Client: The target is an IS3 family transposase from Piscirickettsia salmonis.

Target sequence: MVACNLVTLPRASYYRKKQHQSDDAEIISELKTLASKHKRWGCDKMVAYLKNKGKPWNHKRIRRVYIEMGLNT

Starting nanobody, numbered sequentially like the target: QVKLQESGGGLVQPGESLTLSCAVSVRISSFNLVGWYRQAPGKQREMVASINKTGSTFYLDSVKGRFTVSRDNTKNTVKLQMNSLKPEDTAIYYCNAARREDGRLEEYWGQGTQVTVSS

A model of the two together, with the target as the first chain:
Amino acid sequence: MVACNLVTLPRASYYRKKQHQSDDAEIISELKTLASKHKRWGCDKMVAYLKNKGKPWNHKRIRRVYIEMGLNT
Amino acid sequence: QVKLQESGGGLVQPGESLTLSCAVSVRISSFNLVGWYRQAPGKQREMVASINKTGSTFYLDSVKGRFTVSRDNTKNTVKLQMNSLKPEDTAIYYCNAARREDGRLEEYWGQGTQVTVSS
């Protein structure tokens, strides 16, 4: 959890709009599903789970999306 | 007790628009993520659009450019503007709000509102 909470979102990519968000739609859906099922999981556990399931997303991308969703706060 | 109440669903023709509204019984600013899901018959519930505390939005690819999610922290409402509606948008639409309380994700759902786009 702490490691994901410490990552500062790149300002340019964050404000570049819907293109960024559209590319992340599947990640957002998966993270929300995990948060609903595992209500005390933080970012690190969710990243580990998705990597273990063989999802093609690297950990930095998953962490960025998690922070953008605001689930860490 | 947190309650979410959807409104604005209905039967429309392809190409028409609808606005869904979700009234939240508590301060909506307390939620980390609010938004809309939908479930069509025989399909899994899917996220359609969400918006976080800072106003960043997230959309299902098939609705991007046609749907717009917004929140009004003063009126405690979440809205989904749905333009250029298609038969595949037919579903029950649910409002959802989620926040962390004491390390635990708390999640609330509305009862749903039917949107039907005639084929």

Consultant: Every structure and binding outcome here comes from computation, not measurement.

Client: Take L33→F + S56→G + E107→Y. In the nanobody, L33 grazes the target's K32, M69 and L71, S56 has no steady contact, and E107 in CDR3 salt-bridges K32 and hydrogen-bonds to S36. I claim this mutant binds better. Agree or disagree?

Consultant: Disagree; predicted binding is far worse, and no reliable pose emerges. Losing the acid opposite the target's K32 is a plausible cause, though the replacements can't be separated. The start remains the parent sequence.

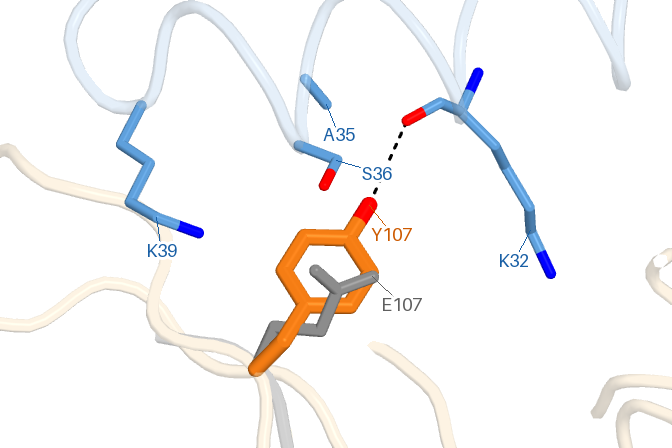
E107→Y near the target's K32, S36 and K39, with the old side chain gray, the new one orange and target residues blue. These views use one predicted model apiece and draw its polar contacts as dashes; the text follows the consensus of the predictions, so the two can differ.

Client: In T57→L + Y59→M + N96→W, T57 has no lasting contact, Y59 brushes the target's A25, and N96 hydrogen-bonds to its K32. Which way does binding move?

Consultant: Steeply downward in the prediction, with no dependable complex. Tryptophan may crowd the target's K32 where a small amide suited it, but the CDR2 replacements could contribute.

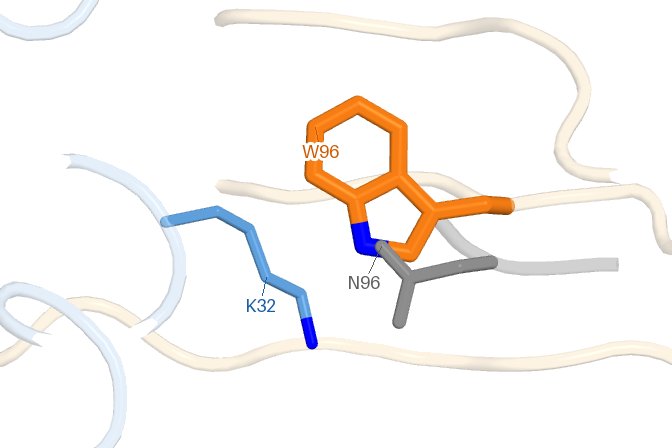
N96→W beside the target's K32.

Client: Consider S56→N + R104→E + L105→Q. R104 lies against the target's K39 and R40, close to like charge. L105 rests on A35 and K39, with a backbone hydrogen bond to K39. S56 is unengaged. Is this a stronger binder?

Consultant: No, it is predicted to be weaker. E104 gains a salt bridge to the target's R40, while N56 stays idle. Q105 keeps the backbone bond but leaves A35, and the binder's R100 loses its bond to the K39 backbone. Those losses may outweigh the new charge pair.

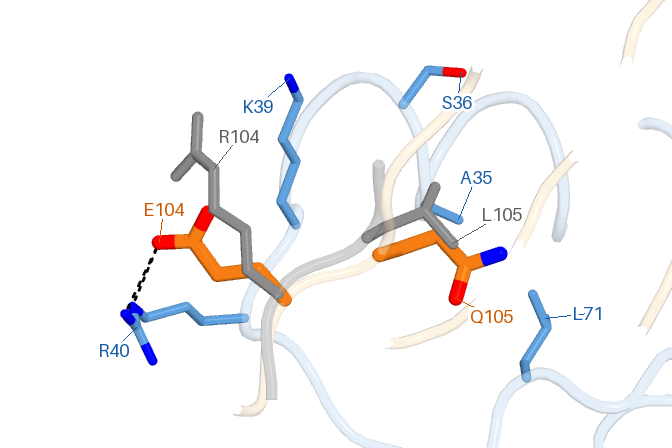
L105→Q and R104→E near the target's A35, K39 and R40.

Client: Does I28→L + S56→K + F58→Y help or harm? The binder's I28 and S56 make no steady contact, while F58 in CDR2 sits on the target's I28, E68 and M69.

Consultant: It helps predicted binding and becomes the parent sequence. L28 stays out of contact, but K56 reaches the target's E68. Y58 lies on the target's D24, A25 and I28 and hydrogen-bonds to E68. A lysine and a hydroxyl plausibly suit this acidic patch, though neither is tested alone.

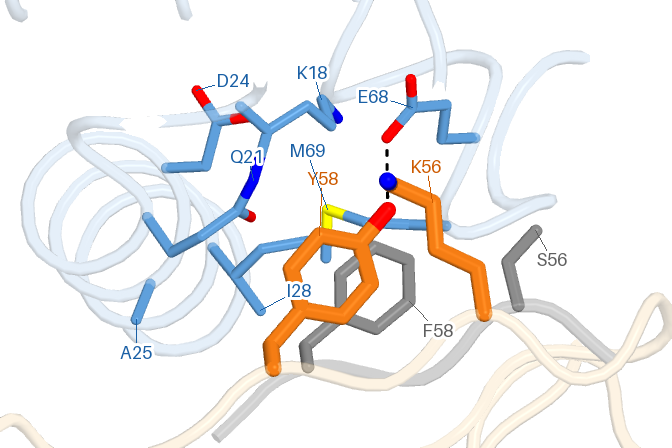
F58→Y and S56→K near the target's D24, A25, I28 and E68.

Client: Classify L105→H as affinity-enhancing, affinity-reducing or neutral. The leucine touches the target's A35 and K39 and pairs backbones with K39.

Consultant: Neutral, as modelled, so the parent sequence stands. H105 keeps those contacts, reaches the target's M46 and L71, and hydrogen-bonds to the W41 backbone. Meanwhile the binder's R100 loses its bonds to the K39 and W41 backbones, so gains and losses may cancel.

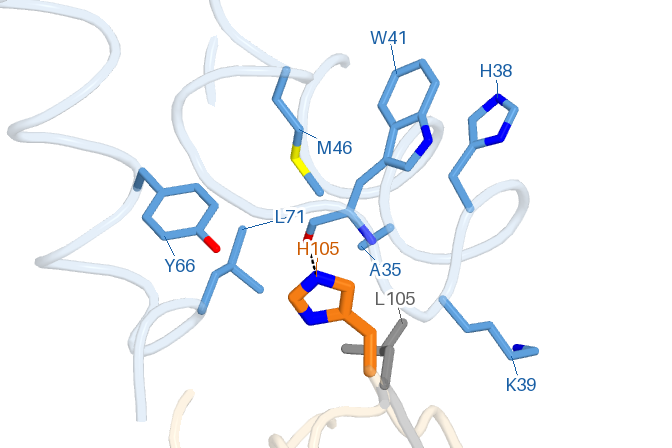
L105→H among the target's A35, K39, W41, M46 and L71.

Client: In K56→Q + Y59→R + R104→Y, K56 contacts the target's E68, Y59 skims A25, and R104 adjoins K39 and R40. I say it beats the parent sequence. Do you agree?

Consultant: I disagree; computed binding is worse. Y104 lies along the target's K37, H38 and K39, but Q56 hardly reaches E68 and R59 finds no stable partner. Removing positive charge near E68 may be part of the cost.

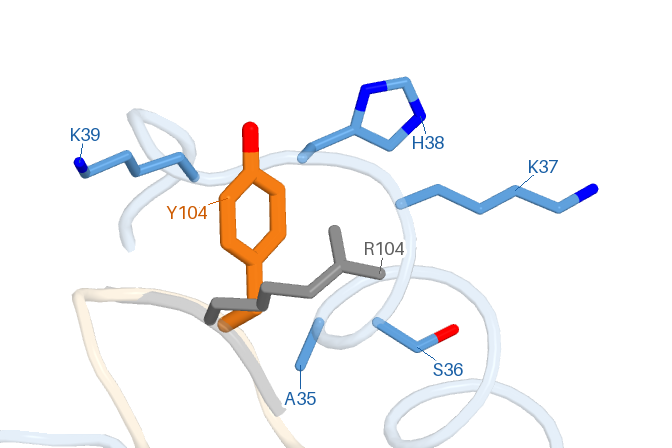
R104→Y by the target's K37, H38 and K39, with the old binder overlaid on the new pose.

Client: What direction does binding take with N52→Y + K56→E + R104→W? N52 hydrogen-bonds to the backbone of the target's E68, K56 touches that glutamate, and R104 meets K39 and R40.

Consultant: Sharply downward, by prediction. Y52 touches the target's E68 and M69 without the hydrogen bond, E56 puts negative charge beside E68, and W104 rests on S36 and K39. Repulsion and the lost bond are likely contributors.

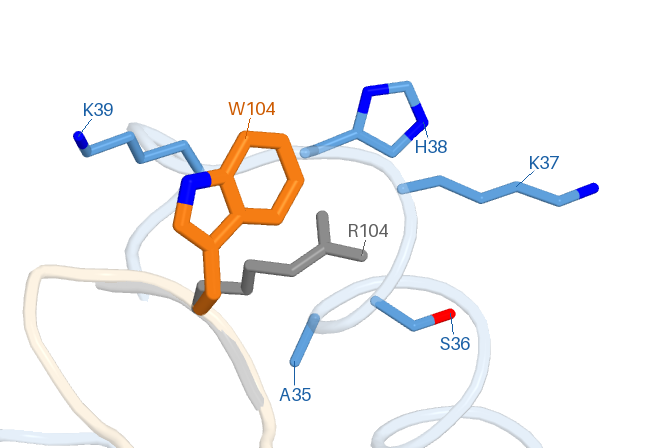
R104→W by the target's S36 and K39, with the old binder overlaid on the new pose.

Client: Is Y58→R stronger than the parent sequence? The tyrosine covers the target's D24, A25 and I28 and hydrogen-bonds to E68.

Consultant: Yes, it is predicted to be stronger, and it is carried forward. R58 still lies against the target's D24 and I28, and now salt-bridges D24 and E68. Its long chain and charged tip seem to suit a hydrophobic spot flanked by acids, despite the target's R64 nearby.

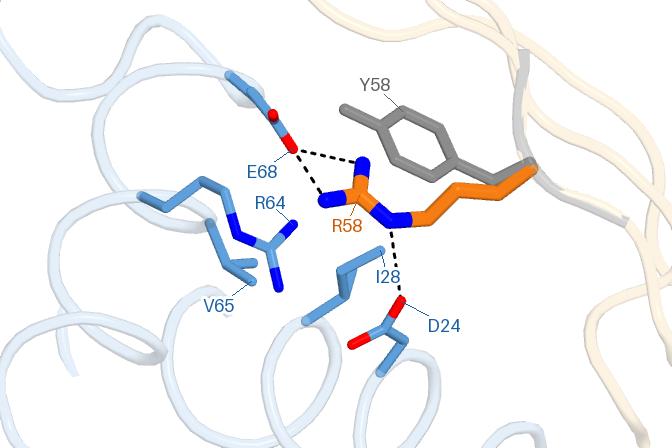
Y58→R among the target's D24, I28, R64 and E68, with the old binder overlaid on the new pose.

Client: Tell me plainly whether R58→Y + R104→L + E107→D helps or harms. R58 bridges the target's D24 and E68, R104 sits against K39, and E107 pairs with K32.

Consultant: It harms predicted binding greatly, and the pose shifts. Y58 trades its salt bridges for a hydrogen bond to the target's E68, and L104 touches K39 and R40. D107 still pairs with K32, but the binder's Y37 loses its bond to that lysine. Undoing the favorable arginine probably explains some of the drop.

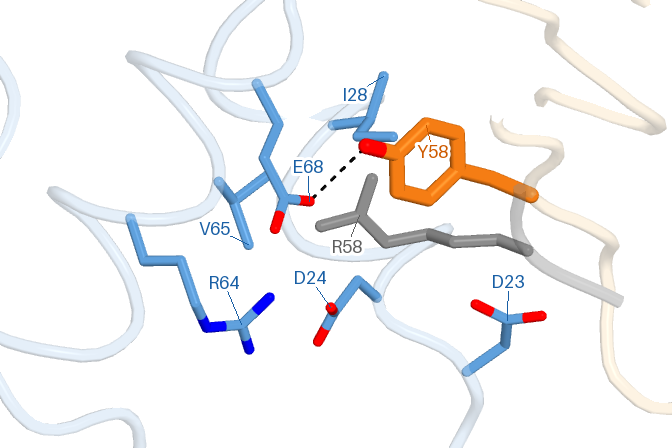
R58→Y near the target's D24, I28 and E68.

Client: How would you classify E107→D alone? The glutamate both leans on and salt-bridges the target's K32.

Consultant: Strongly affinity-reducing in the prediction. D107 keeps the salt bridge and adds a hydrogen bond to the target's S36, yet no longer leans on K32, and the binder's Y37 again loses its bond there. I infer that reach matters as well as charge: the shorter acid may disturb the arrangement around the lysine.

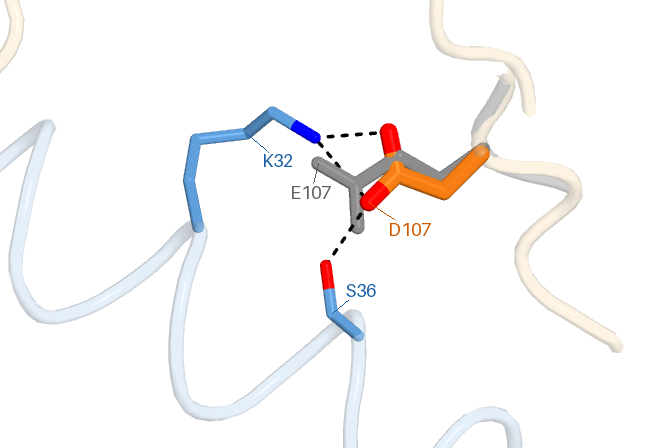
E107→D by the target's K32 and S36, with the old binder overlaid on the new pose.

Client: Take K56→R + T57→A + R100→L. K56 touches the target's E68, and T57 is free. R100 in CDR3 hydrogen-bonds to Y66 and the backbones of H38, W41 and L71. Would you agree this binds better?

Consultant: No; predicted binding is much worse, with no credible pose. Leucine's side chain cannot donate hydrogen bonds as arginine's does, making position 100 the main suspect of the three.

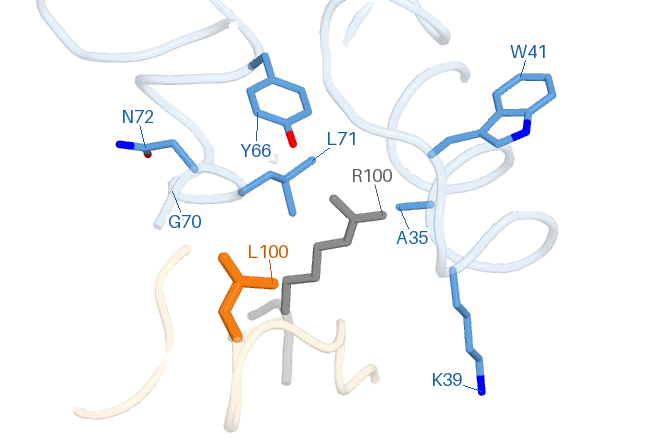
R100→L near the target's W41, Y66 and L71.

Client: With R100→G + L105→Y + E107→K, R100 has those same partners, L105 rests on the target's K32, A35 and S36, and E107 pairs with K32. Does binding go up or down?

Consultant: Far down, as computed, and no placement is trustworthy. Glycine removes the arginine's side chain, while K107 would face the target's K32 with like charge. Either could be enough, and the tyrosine's part is unknown.

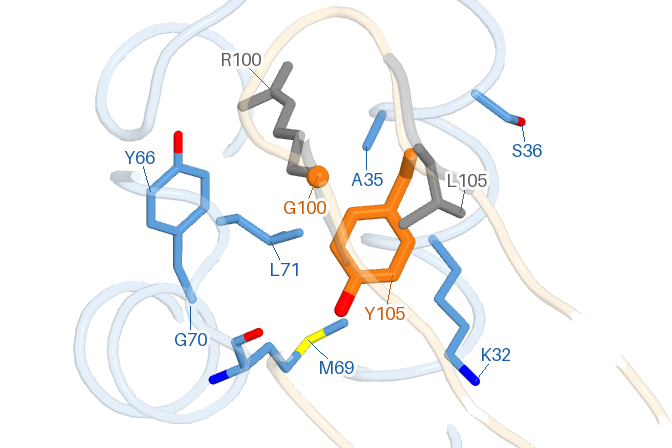
R100→G and L105→Y near the target's K32, A35, Y66 and L71, with the mutant overlaid on the earlier pose.

Client: Is T54→N + R104→L + E106→I a stronger binder? T54 and E106 have no regular partners, and R104 presses against the target's similarly charged K39.

Consultant: Yes, stronger by prediction; it is the new parent sequence. N54 and I106 make no steady contact, while L104 lies along the target's K37, H38 and K39. The binder's D102 gains a salt bridge to K39 and L105 a backbone bond to A35, though R100 keeps only its bond to L71. Relieving repulsion may help, but the credit belongs to the set. R104→L also appears in an earlier losing mutant, where E107→D could account for the loss.

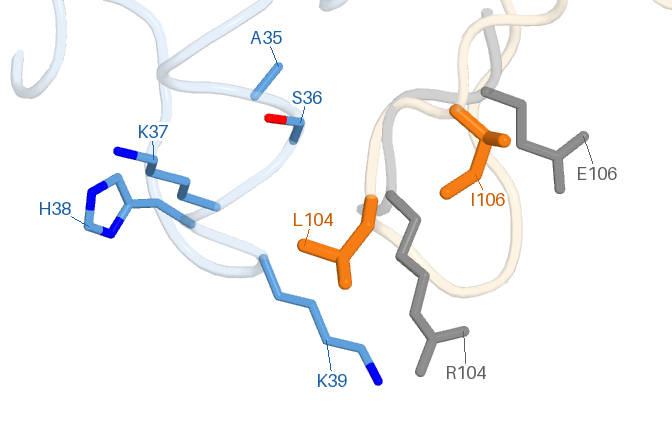
R104→L and E106→I near the target's K37, H38 and K39.

Client: Does N32→K + L33→I + R100→Y help or harm? In CDR1, N32 touches the target's G70 and L33 its I28. R100 bonds to the L71 backbone.

Consultant: It harms predicted binding severely, leaving no convincing pose. Tyrosine may be a poor substitute for arginine against that backbone, although the CDR1 replacements could also be responsible.

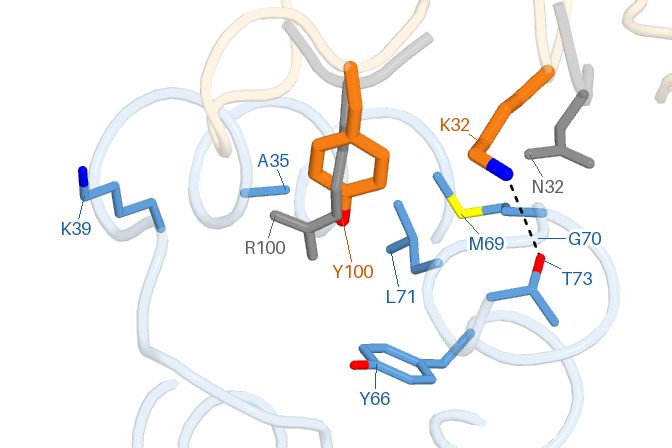
R100→Y and N32→K near the target's G70 and L71.

Client: Is E107→N enhancing, reducing or neutral? The glutamate lies against the target's K32 in a salt bridge.

Consultant: Heavily affinity-reducing, as modelled; this replacement alone leaves no reliable complex. Asparagine is shorter and uncharged, so together with the aspartate result it suggests that the target's K32 needs a full-length acid.

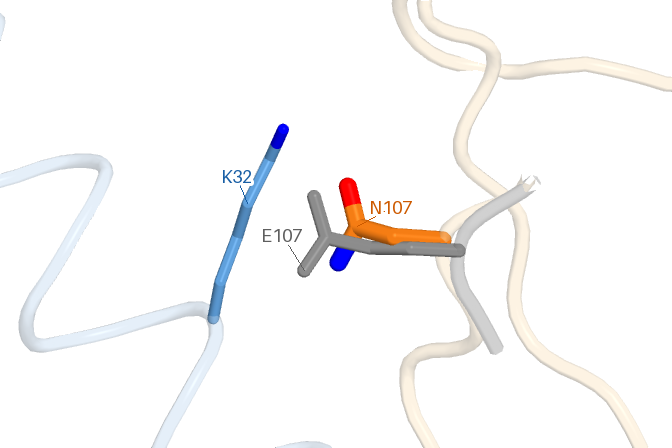
E107→N by the target's K32, with the mutant overlaid on the earlier pose.

Client: In R58→L + L104→I + L105→M, R58 bridges the target's D24 and E68, L104 lines K37 through K39, and L105 touches K32, A35 and L71. My claim is better binding. Agree?

Consultant: Disagree; it is expected to bind worse. L58 touches the target's D24 and A25 without salt bridges, I104 moves to S36 and K39, and M105 keeps A35 and L71 but leaves K32. The binder's K56 now salt-bridges E68, perhaps only partly making up for the missing arginine.

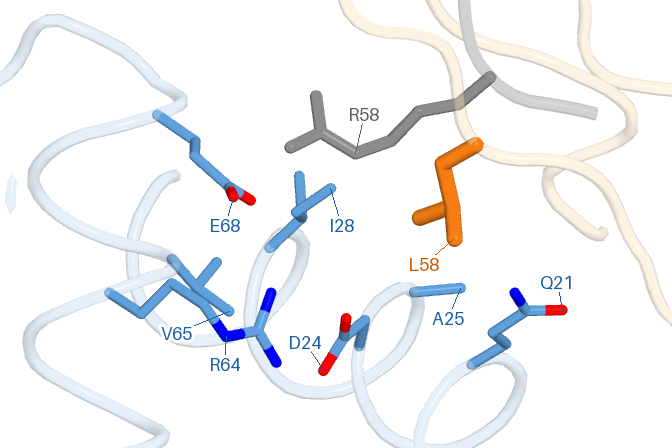
R58→L near the target's D24, A25, I28 and E68.

Client: Give me the direction for K56→Y + D102→F + L105→I. K56 contacts the target's E68, D102 holds K39 by a salt bridge and a backbone hydrogen bond, and L105 meets K32, A35 and L71.

Consultant: Downward, by a wide predicted margin. Y56 loses the target's E68, F102 scarcely touches K39, and I105 keeps A35 and L71 but not K32. Swapping charged residues for aromatic rings opposite charged partners probably costs the most.

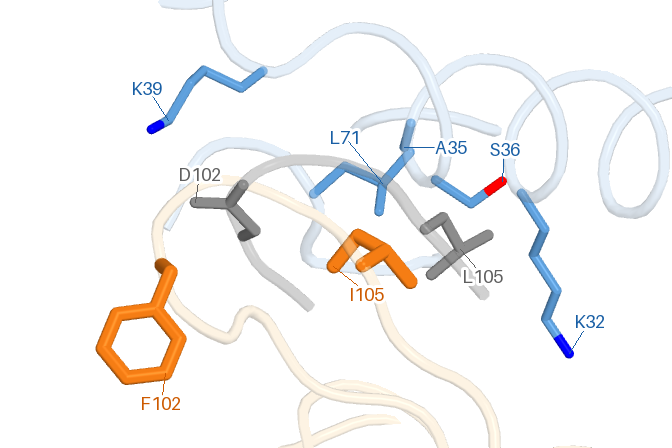
L105→I and D102→F near the target's K32, A35, K39 and L71.

Client: Is R58→M + R100→D + D102→M stronger? R58 pairs with the target's D24 and E68, R100 with the L71 backbone, and D102 with K39.

Consultant: No, far weaker in the prediction. M58 rests on the target's I28, E68 and M69 with no charge to offer, D100 has no lasting contact, and M102 only grazes K39. Losing polar anchors in both CDR2 and CDR3 likely explains it.

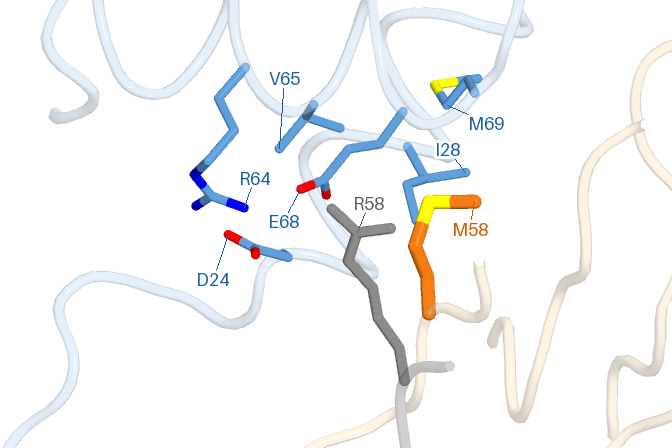
R58→M near the target's D24, I28, E68 and M69.

Client: Which design comes out best overall?

Consultant: The one carrying I28→L + T54→N + S56→K + F58→R + R104→L + E106→I. It is predicted to bind far better than the start, with a confidently modelled interface.

Its sequence is: QVKLQESGGGLVQPGESLTLSCAVSVRLSSFNLVGWYRQAPGKQREMVASINKNGKTRYLDSVKGRFTVSRDNTKNTVKLQMNSLKPEDTAIYYCNAARREDGLLIEYWGQGTQVTVSS

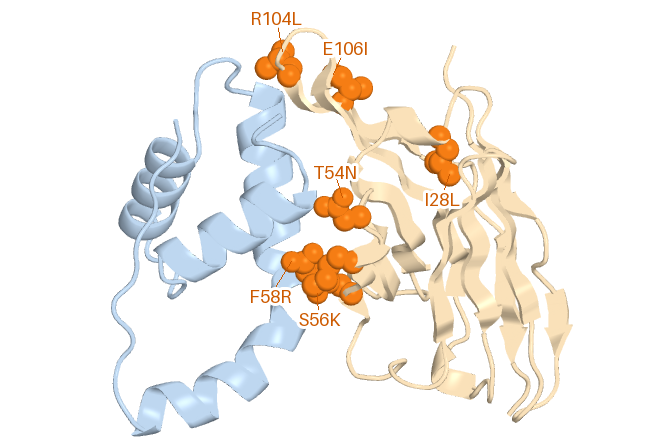
The whole final complex, with the target pale blue, the binder pale orange and side chains that differ from the start as orange spheres.

Client: What does this target want from a binder?

Consultant: The predictions favor glutamate at binder position 107, holding the target's K32 alongside hydrogen bonds from the binder's Y37 and N96. They also favor arginine at 58, lying over the target's I28 and bridging D24 and E68. Single replacements support both choices.

The evidence elsewhere comes mostly from combined replacements. It favors K56 and N52 at the target's E68, R100 against the L71 backbone, D102 opposite K39, and leucine at 104 along K37 through K39. Position 105 suits leucine against the target's A35 and L71, though histidine does about as well in an earlier parent sequence.

The predictions argue against shortening, neutralizing or reversing the acid at 107, and, less directly, against replacing R100, adding bulk at 96, putting an acid at 56, or trading the charges at 58 and 102 for hydrophobic side chains.